Side chain replacements in a minibinder against a CASTOR ACT domain-containing protein

The surface that this binder covers, on a CASTOR ACT domain-containing protein from the Terrabacteria group, is built around beta strands that carry both acidic and basic side chains. One strand, near the end of the target's chain, offers its backbone for hydrogen bonding, and a helix and neighboring loops complete the site.

Target sequence: MFWIESVRDRNDMSKMQNQDTRRSLAASQIYIEVLEAEMSICKVQDLSLADWKSDLCFTAKTDEENSLVCQTKAVPENTSKRDDGWKIMRIRGVLDFSLIGILAGISTELADHEIGIFVISTYNTDYILVKSKDMGKALEVLDKRGYQITSN

Starting sequence of the 90-residue minibinder: GERVELEFNGLRVSVRVLRTYKGERLAEIVYEGPRPLTEEEVREVLRRARPRFSEKNRRVLRRLLESGLKVPRFRYAARDRYIYYAEPLN

Here is the predicted structure of the unmutated complex.
């Protein structure tokens, strides 16, 4: 009888524990790779001077701007605005059971610790940039949540 | 990091040796193909890749293969791209 009489309170606590456990279990199935690069976020006059030989060259052209995210050593002469001091990671390996929630989970975790991010999505994955001063804390936070952090 | 590319069952497969946040070593296997690899196929990819690595990473891969591996996880951000991690059992 004691089992039945406390079911509602246990269910409420079980749901809270299950939700937090699900977040940690989901995180443990997500691999994040830290890349060895220092990055700059730039506005450029045109994309003609972007270093397309680099493995880390991201561009976007819209009706309002030419955007270039690249290694700091590759920032071109025709850059009109630049924001240096970024480090970069990417979502490397995930199970295909919750693709739409993976970036949101990472972003929320970092935002809860007041870490600003810049995100670039590609066909294969999302790249997440954080300020160099925040990278150590970012990795600690993500590791503690259960994300699998890898690096060279 | 050191990367080895090989052909496995008609697929071009890439293998890297990486480290975790705590400094433990693991292997990453990446390929594009029509189906996921089995755990035994992942082990065979590692066996074939091992001699092509430097001596340091050959020792890492030997230990990973000898120590019992966690079941490789299927990772795919795109429909035809698979990523596996081979990690030692705790």
């Amino acid at each position: 009888m004691f089992w039945i009489e406390s079911v509602r309170d246990r269910n409420d606590m079980s749901k809270m524990q299950n939700q937090d456990t699900r977040r940690s279990l989901a995180a443990s199935q997500i691999y994040i790779e830290v890349l060895e690069a220092e990055m700059s976020i730039c506005k450029v006059q045109d994309l003609s001077l972007a270093d397309w030989k680099s493995d880390l060259c991201f561009t976007a052209k819209t009706d309002e701007e030419n955007s270039l995210v690249c290694q700091t050593k590759a920032v071109p002469e025709n850059t009109s605005k630049r924001d240096d001091g970024w480090k970069i990671m990417r979502i490397r390996g995930v199970l295909d059971f919750s693709l739409i929630g993976i970036l949101a989970g990472i972003s929320t975790e970092l935002a809860d610790h007041e870490i600003g991010i810049f995100v670039i999505s590609t066909y294969n994955t999302d790249y997440i940039l954080v300020k160099s001063k925040d990278m150590g804390k970012a990795l600690e936070v993500l590791d503690k949540r259960g994300y699998q952090i890898t690096s060279n | 990091g050191e990367r080895v590319e090989l052909e496995f069952n008609g697929l071009r497969v890439s293998v890297r040796v990486l480290r975790t946040y705590k400094g433990e070593r693991l292997a990453e296997i990446v390929y594009e193909g029509p189906r996921p690899l089995t755990e035994e196929e992942v082990r065979e990819v590692l066996r074939r890749a091992r001699p092509r690595f430097s001596e340091k990473n050959r020792r890492v891969l030997r230990r990973l293969l000898e120590s019992g591996l966690k079941v490789p996880r299927f990772r795919y951000a795109a429909r035809d791209r698979y990523i596996y991690y081979a990690e030692p059992l705790n």

All structures and binding outcomes described here are computed predictions rather than experimental measurements.

In the starting model, binder Arg19 and Tyr21 pair their backbones with target Ser151 and Ile149. Binder Arg16, Lys22 and Glu28 form salt bridges with target Glu33, Asp143 and Arg92, respectively. Farther along the binder, a loop lays Phe74 against target Leu95, and the fourth strand meets target Arg92 and Tyr31. Each design is made from the running best and compared with it, beginning with this one.

The first design changes binder Tyr76 to Leu and is strongly disfavored by the calculation. The tyrosine, in the loop before the fourth strand, only grazes target Val94, yet with leucine the binder cannot be placed reliably. So light a contact does not explain so large a loss. Tyr76 stays.

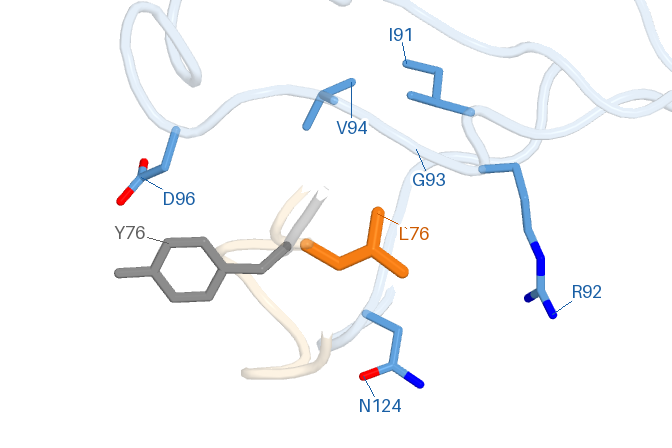
Binder Tyr76 to Leu is laid onto the earlier pose, with the old side chain gray, the new one orange and target residues, including Val94 and Asn124, blue. Here and below, any dashes link polar atoms that lie close in one sampled model; some don't hold up in repeat predictions, and the text doesn't count them.

Next, Arg19 to Tyr, Leu26 to Gln, Arg75 to Val and Arg81 to Ser are made together in the binder, and the calculation disfavors the set. Beforehand, Arg19 bonds to target Ser151 and Asn152, Leu26 rests on target Thr150, Arg75 brushes target Val94 and Leu95, and Arg81 lies against target Asn124. The variant has no dependable pose, so no single replacement can be blamed, and none is kept.

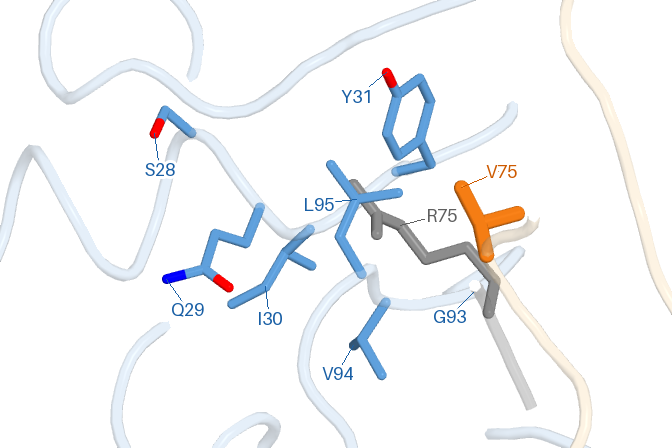
Binder Arg75 to Val is shown near target Tyr31, Gly93, Val94 and Leu95.

Changing binder Arg75 to Asp alone is favored by the calculation. Where arginine only skimmed the target, aspartate makes a backbone-to-backbone hydrogen bond with target Val94 and sits against target Phe97. Its binder neighbor Tyr76 gains packing on target Ile91 and Ile102 and a hydrogen bond to target Asp126. Since the bond to Val94 uses main-chain atoms, the shorter, acidic side chain may help indirectly, by letting the loop settle closer. This becomes the running best.

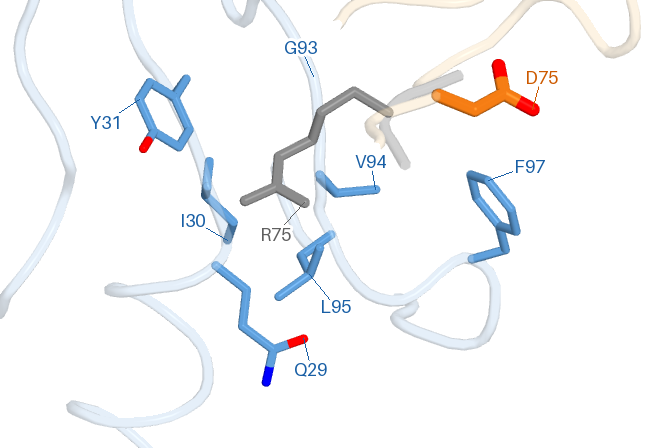
Binder Arg75 to Asp appears beside target Val94, Leu95 and Phe97.

Leu18 to Thr, in the binder's second strand, is heavily disfavored. Leucine lies across target Thr150, Ser151 and Asn152. Threonine keeps the Thr150 contact and hydrogen bonds to the Ser151 backbone, while binder Arg19 loses its bond to the Asn152 backbone. The new polar contact apparently cannot make up for the broader cover of a larger nonpolar side chain, and leucine is retained.

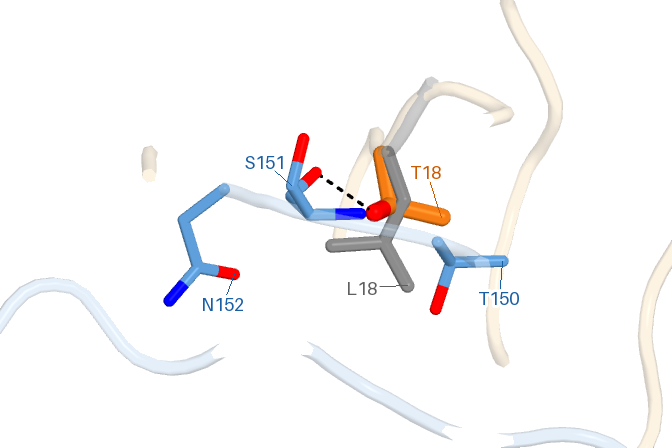
Binder Leu18 to Thr is drawn with target Thr150, Ser151 and Asn152.

With binder Arg16 to His, on the same strand, the calculation shows no real preference. Arginine has mixed surroundings, bridging to target Glu33 while close to the positive charges of target Arg90 and Arg92. Histidine gives up both attraction and repulsion and hydrogen bonds to target Asn152. Elsewhere, binder Phe74 exchanges target Tyr31 and Gly93 for Phe97, which binder Asp75 releases. These changes may roughly cancel, and the running best keeps Arg16.

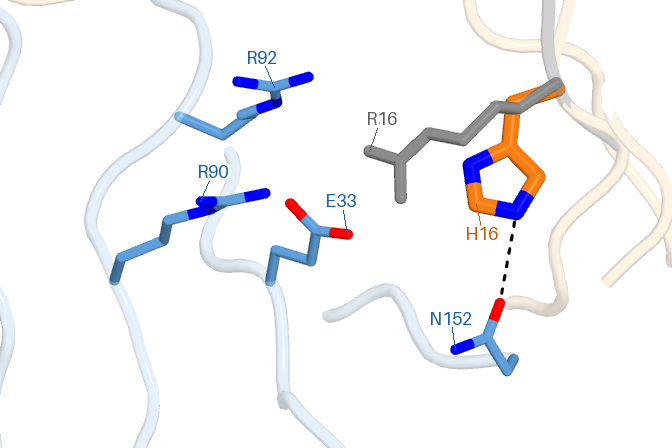
Binder Arg16 to His is shown among target Glu33, Arg90, Arg92 and Asn152.

Binder Arg16 to Tyr is disfavored by the calculation. Tyrosine makes only glancing contact with target Arg92, and the model loses both the bond from binder Arg19 to target Asn152 and the packing of binder Asp75 on target Phe97. A plausible reading is that tyrosine, unlike histidine, surrenders the salt bridge with no polar contact in return. It is not carried forward.

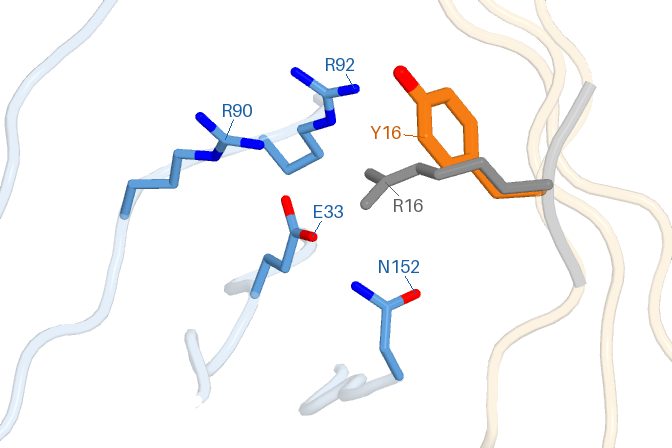
Binder Arg16 to Tyr is shown with target Glu33, Arg90, Arg92 and Asn152.

A design combining binder Arg16 to Asp, Arg19 to Tyr, Tyr21 to Arg and Ile83 to Asp is strongly disfavored and yields no trustworthy pose. In the running best, Tyr21 nestles against target Leu139, Asp143 and Ile149, and Ile83 against target Arg92. Putting charges at these packing positions could be costly, as could an acid at binder position 16 facing target Glu33, but the effects cannot be separated. All are dropped.

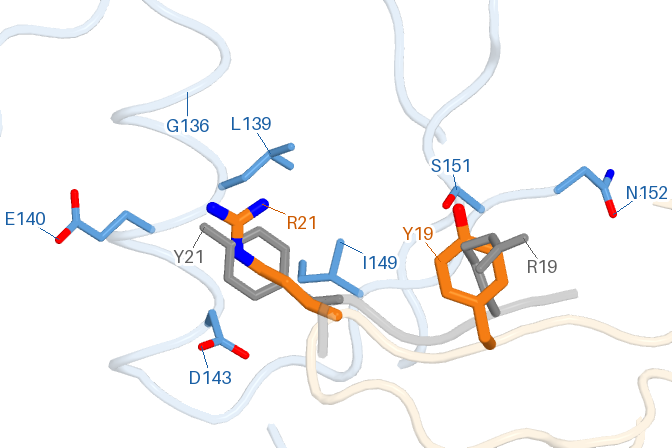
Binder Tyr21 to Arg and Arg19 to Tyr appear with target Leu139, Asp143, Ile149, Ser151 and Asn152.

Another combines binder Leu11 to Met, Arg50 to Leu, Phe74 to Pro and Ala77 to Gly, and the calculation favors it. Positions 11, in the second strand, and 50, in the first helix, have no lasting target contact before or after. Phe74 had covered target Tyr31, Gly93, Val94 and Leu95, whereas proline just reaches target Phe97. Glycine gives up alanine's contact with target Asn124, and binder Arg19 loses its bond to target Asn152. These losses do not account for the gain. Proline and glycine may reshape the loop, but no replacement is tested alone. All four enter the running best.

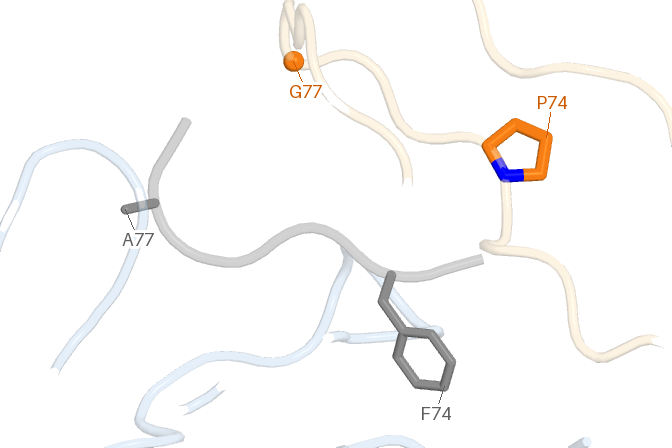
Binder Phe74 to Pro and Ala77 to Gly are shown with the old binder laid onto the new pose.

Binder Tyr76 to Glu is then favored by the calculation. By this stage the tyrosine no longer holds a steady contact with the target, and glutamate makes none either, so the contacts offer no explanation. A charged side chain may simply suit a loop position that has left the interface. Glu76 is carried forward.

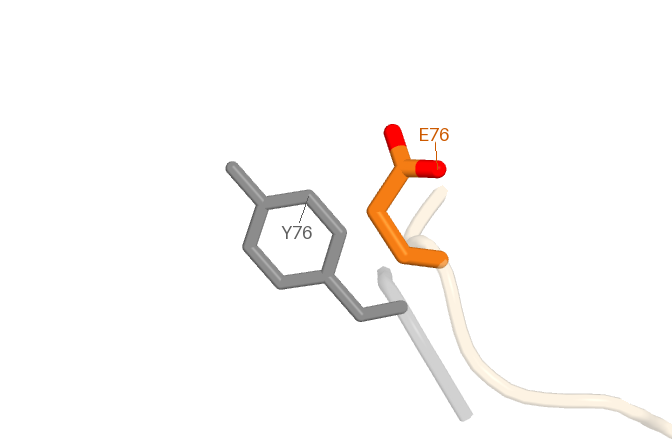
Binder Tyr76 to Glu is shown with no target residue near enough to draw.

Together, binder Arg16 to Lys, Asp75 to Pro, Arg81 to Lys and Tyr85 to Phe are disfavored by a wide margin. Lys16 keeps the bridge to target Glu33, but Lys81 scarcely reaches target Asn124, and Pro75 lies on target Val94, Leu95 and Asp96 instead of Phe97. Phe85, lacking a hydroxyl, meets target Tyr31 and Arg92 without tyrosine's hydrogen bond to the target Gly93 backbone. The binder shifts, its Arg79 bonding to target Tyr123 and its Pro72 leaving target Leu95. The missing hydroxyl is one possible cause among several, and the set is discarded.

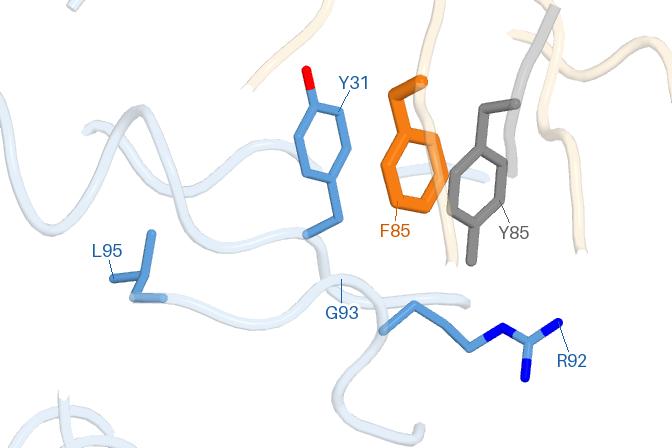
Binder Tyr85 to Phe is drawn beside target Tyr31, Arg92, Gly93 and Leu95.

At the binder's amino terminus, Gly1 to Met is strongly disfavored by the calculation. Glycine's backbone hydrogen bond to target Asn152 gives way to methionine packing on that residue. The pose moves, and binder Glu28, Pro72 and Asp75 lose their packing on target Arg92, Leu95 and Phe97, respectively. Added bulk at one end seems to disturb distant contacts, and glycine stays.

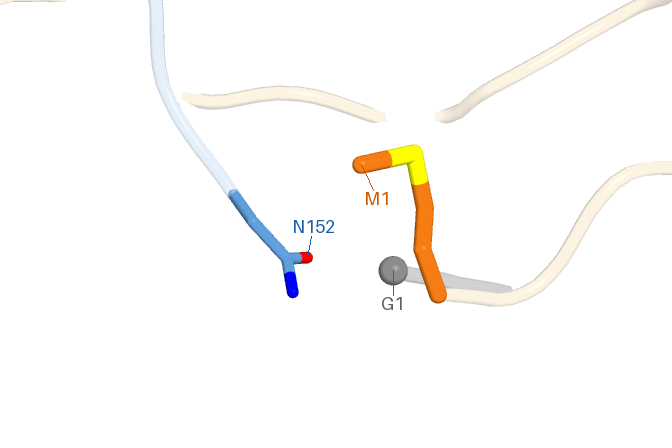
Binder Gly1 to Met is shown next to target Asn152.

Binder Tyr21 to His, Glu28 to Trp, Lys70 to Glu and Arg73 to His make up a design that the calculation sharply disfavors. No reliable pose emerges. The replacements shrink the ring lying against the target helix, remove the charges that pair Glu28 with target Arg92 and Arg73 with target Asp96, and reverse a charge beside target Leu95. Any of these might matter, and the running best stands.

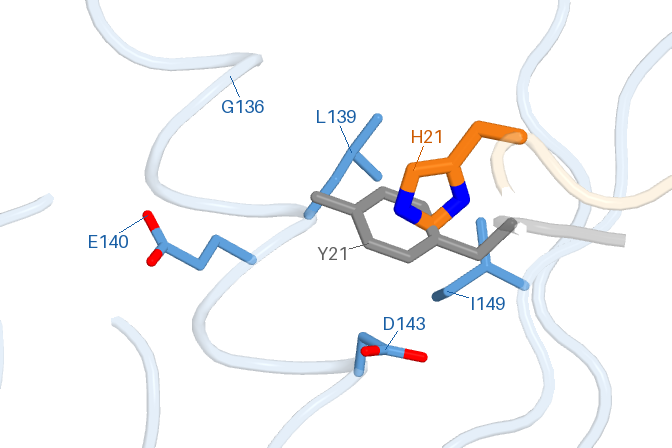
Binder Tyr21 to His is laid onto the earlier pose near target Leu139, Asp143 and Ile149.

When binder Gly1 to Met is joined by Arg19 to Glu, Asp75 to Val and Arg81 to Glu, the result is strongly disfavored. Met1 again rests on target Asn152. Glu19 keeps the backbone pairing with target Ser151 but lets go of Asn152, Val75 still touches target Phe97, and Glu81 leaves target Asn124. Binder Leu18, Leu26 and Ile83 also lose packing. Because Met1 is very costly alone, this discarded design says little about the other replacements.

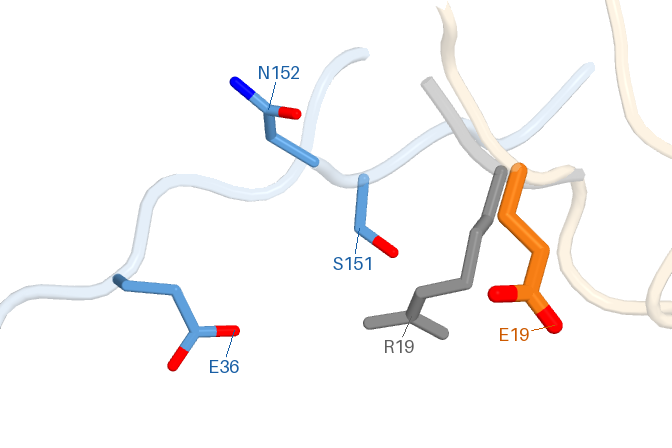
Binder Arg19 to Glu appears with target Glu36, Ser151 and Asn152.

Binder Arg19 to Lys, Leu26 to Val, Ala27 to Val and Asp75 to Val are, as a group, heavily disfavored by the calculation. Lys19 retains only the pairing with target Ser151, Val26 hardly reaches target Thr150, position 27 remains out of contact, and Val75 trades target Phe97 for a faint touch on Leu95. In the shifted pose, binder Arg79 also leaves Phe97, and binder Tyr85 moves from target Gly93 to Arg92, losing its hydrogen bond. The cost may be spread across the interface, and nothing is kept.

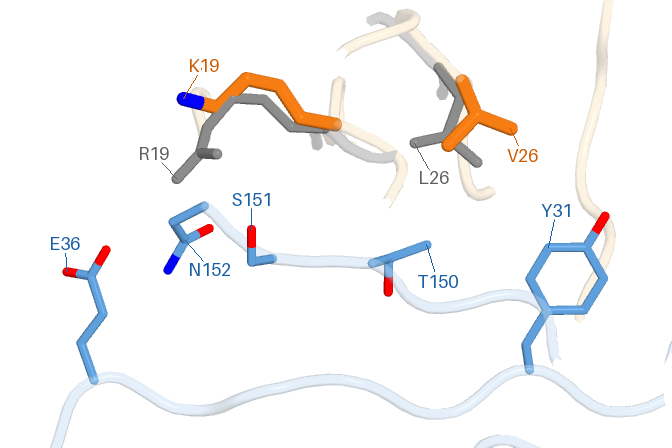
Binder Arg19 to Lys and Leu26 to Val are shown near target Thr150, Ser151 and Asn152.

Binder Asp75 to Tyr, made alone, is disfavored. The ring settles on target Val94 instead of Phe97, binder Arg79 also loses Phe97, and binder Gly1 loses its bond to target Asn152. Since aspartate outperforms both arginine and tyrosine here, this position may prefer a short or acidic side chain. Asp75 remains.

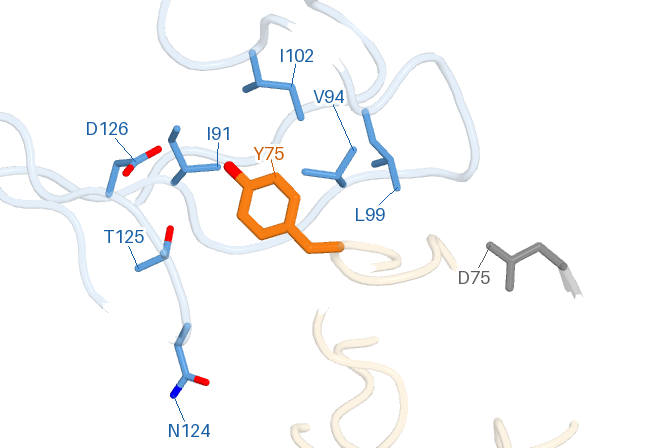
Binder Asp75 to Tyr is shown near target Val94, Ile102 and Asp126, with the old binder laid onto the new pose.

Binder Arg73 to Lys is neither favored nor disfavored to any clear degree. In this loop position lysine reproduces arginine's backbone bond with target Leu95, along with its packing and salt bridge at target Asp96, suggesting that either long, positive side chain serves. Arg73 is left in place.

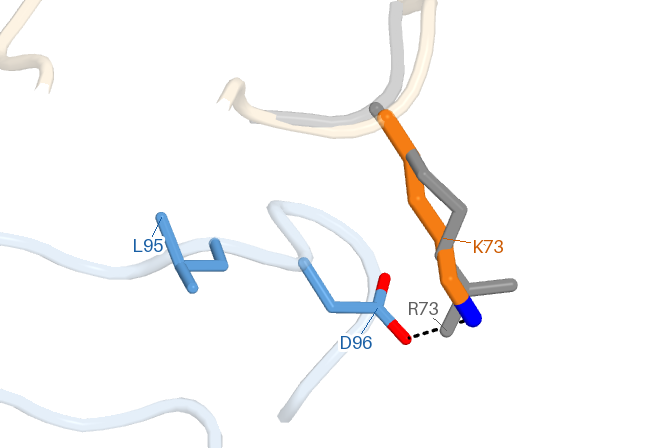
Binder Arg73 to Lys is drawn with target Leu95 and Asp96.

The best design overall carries Leu11 to Met, Arg50 to Leu, Phe74 to Pro, Arg75 to Asp, Tyr76 to Glu and Ala77 to Gly. The calculation strongly favors it over the start, and its interface is predicted with confidence.

Its sequence: GERVELEFNGMRVSVRVLRTYKGERLAEIVYEGPRPLTEEEVREVLRRALPRFSEKNRRVLRRLLESGLKVPRPDEGARDRYIYYAEPLN

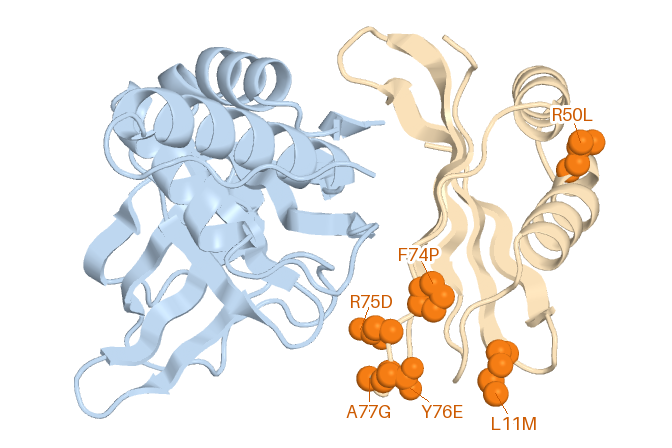
The whole final complex shows the target in pale blue and the binder in pale orange, with side chains that differ from the start as orange spheres.

Against this target, the predictions favor a binder whose backbone at positions 19 and 21 pairs with the target's terminal strand, supported by glycine at position 1 and nonpolar leucine at 18. Binder Tyr21, Leu26, Glu28 and Tyr85 supply packing, a salt bridge and hydrogen bonding, though they are tested only in groups. Position 16 appears to want a side chain that finds a polar partner, as arginine and histidine do.

Opposite target Leu95, Asp96 and Phe97, the predictions accept arginine or lysine at binder position 73 and favor aspartate at 75, with glutamate at 76 once Pro74 and Gly77 are present. They argue against bulk at positions 1 and 75, tyrosine at 16, threonine at 18, and leucine at 76 in the original loop.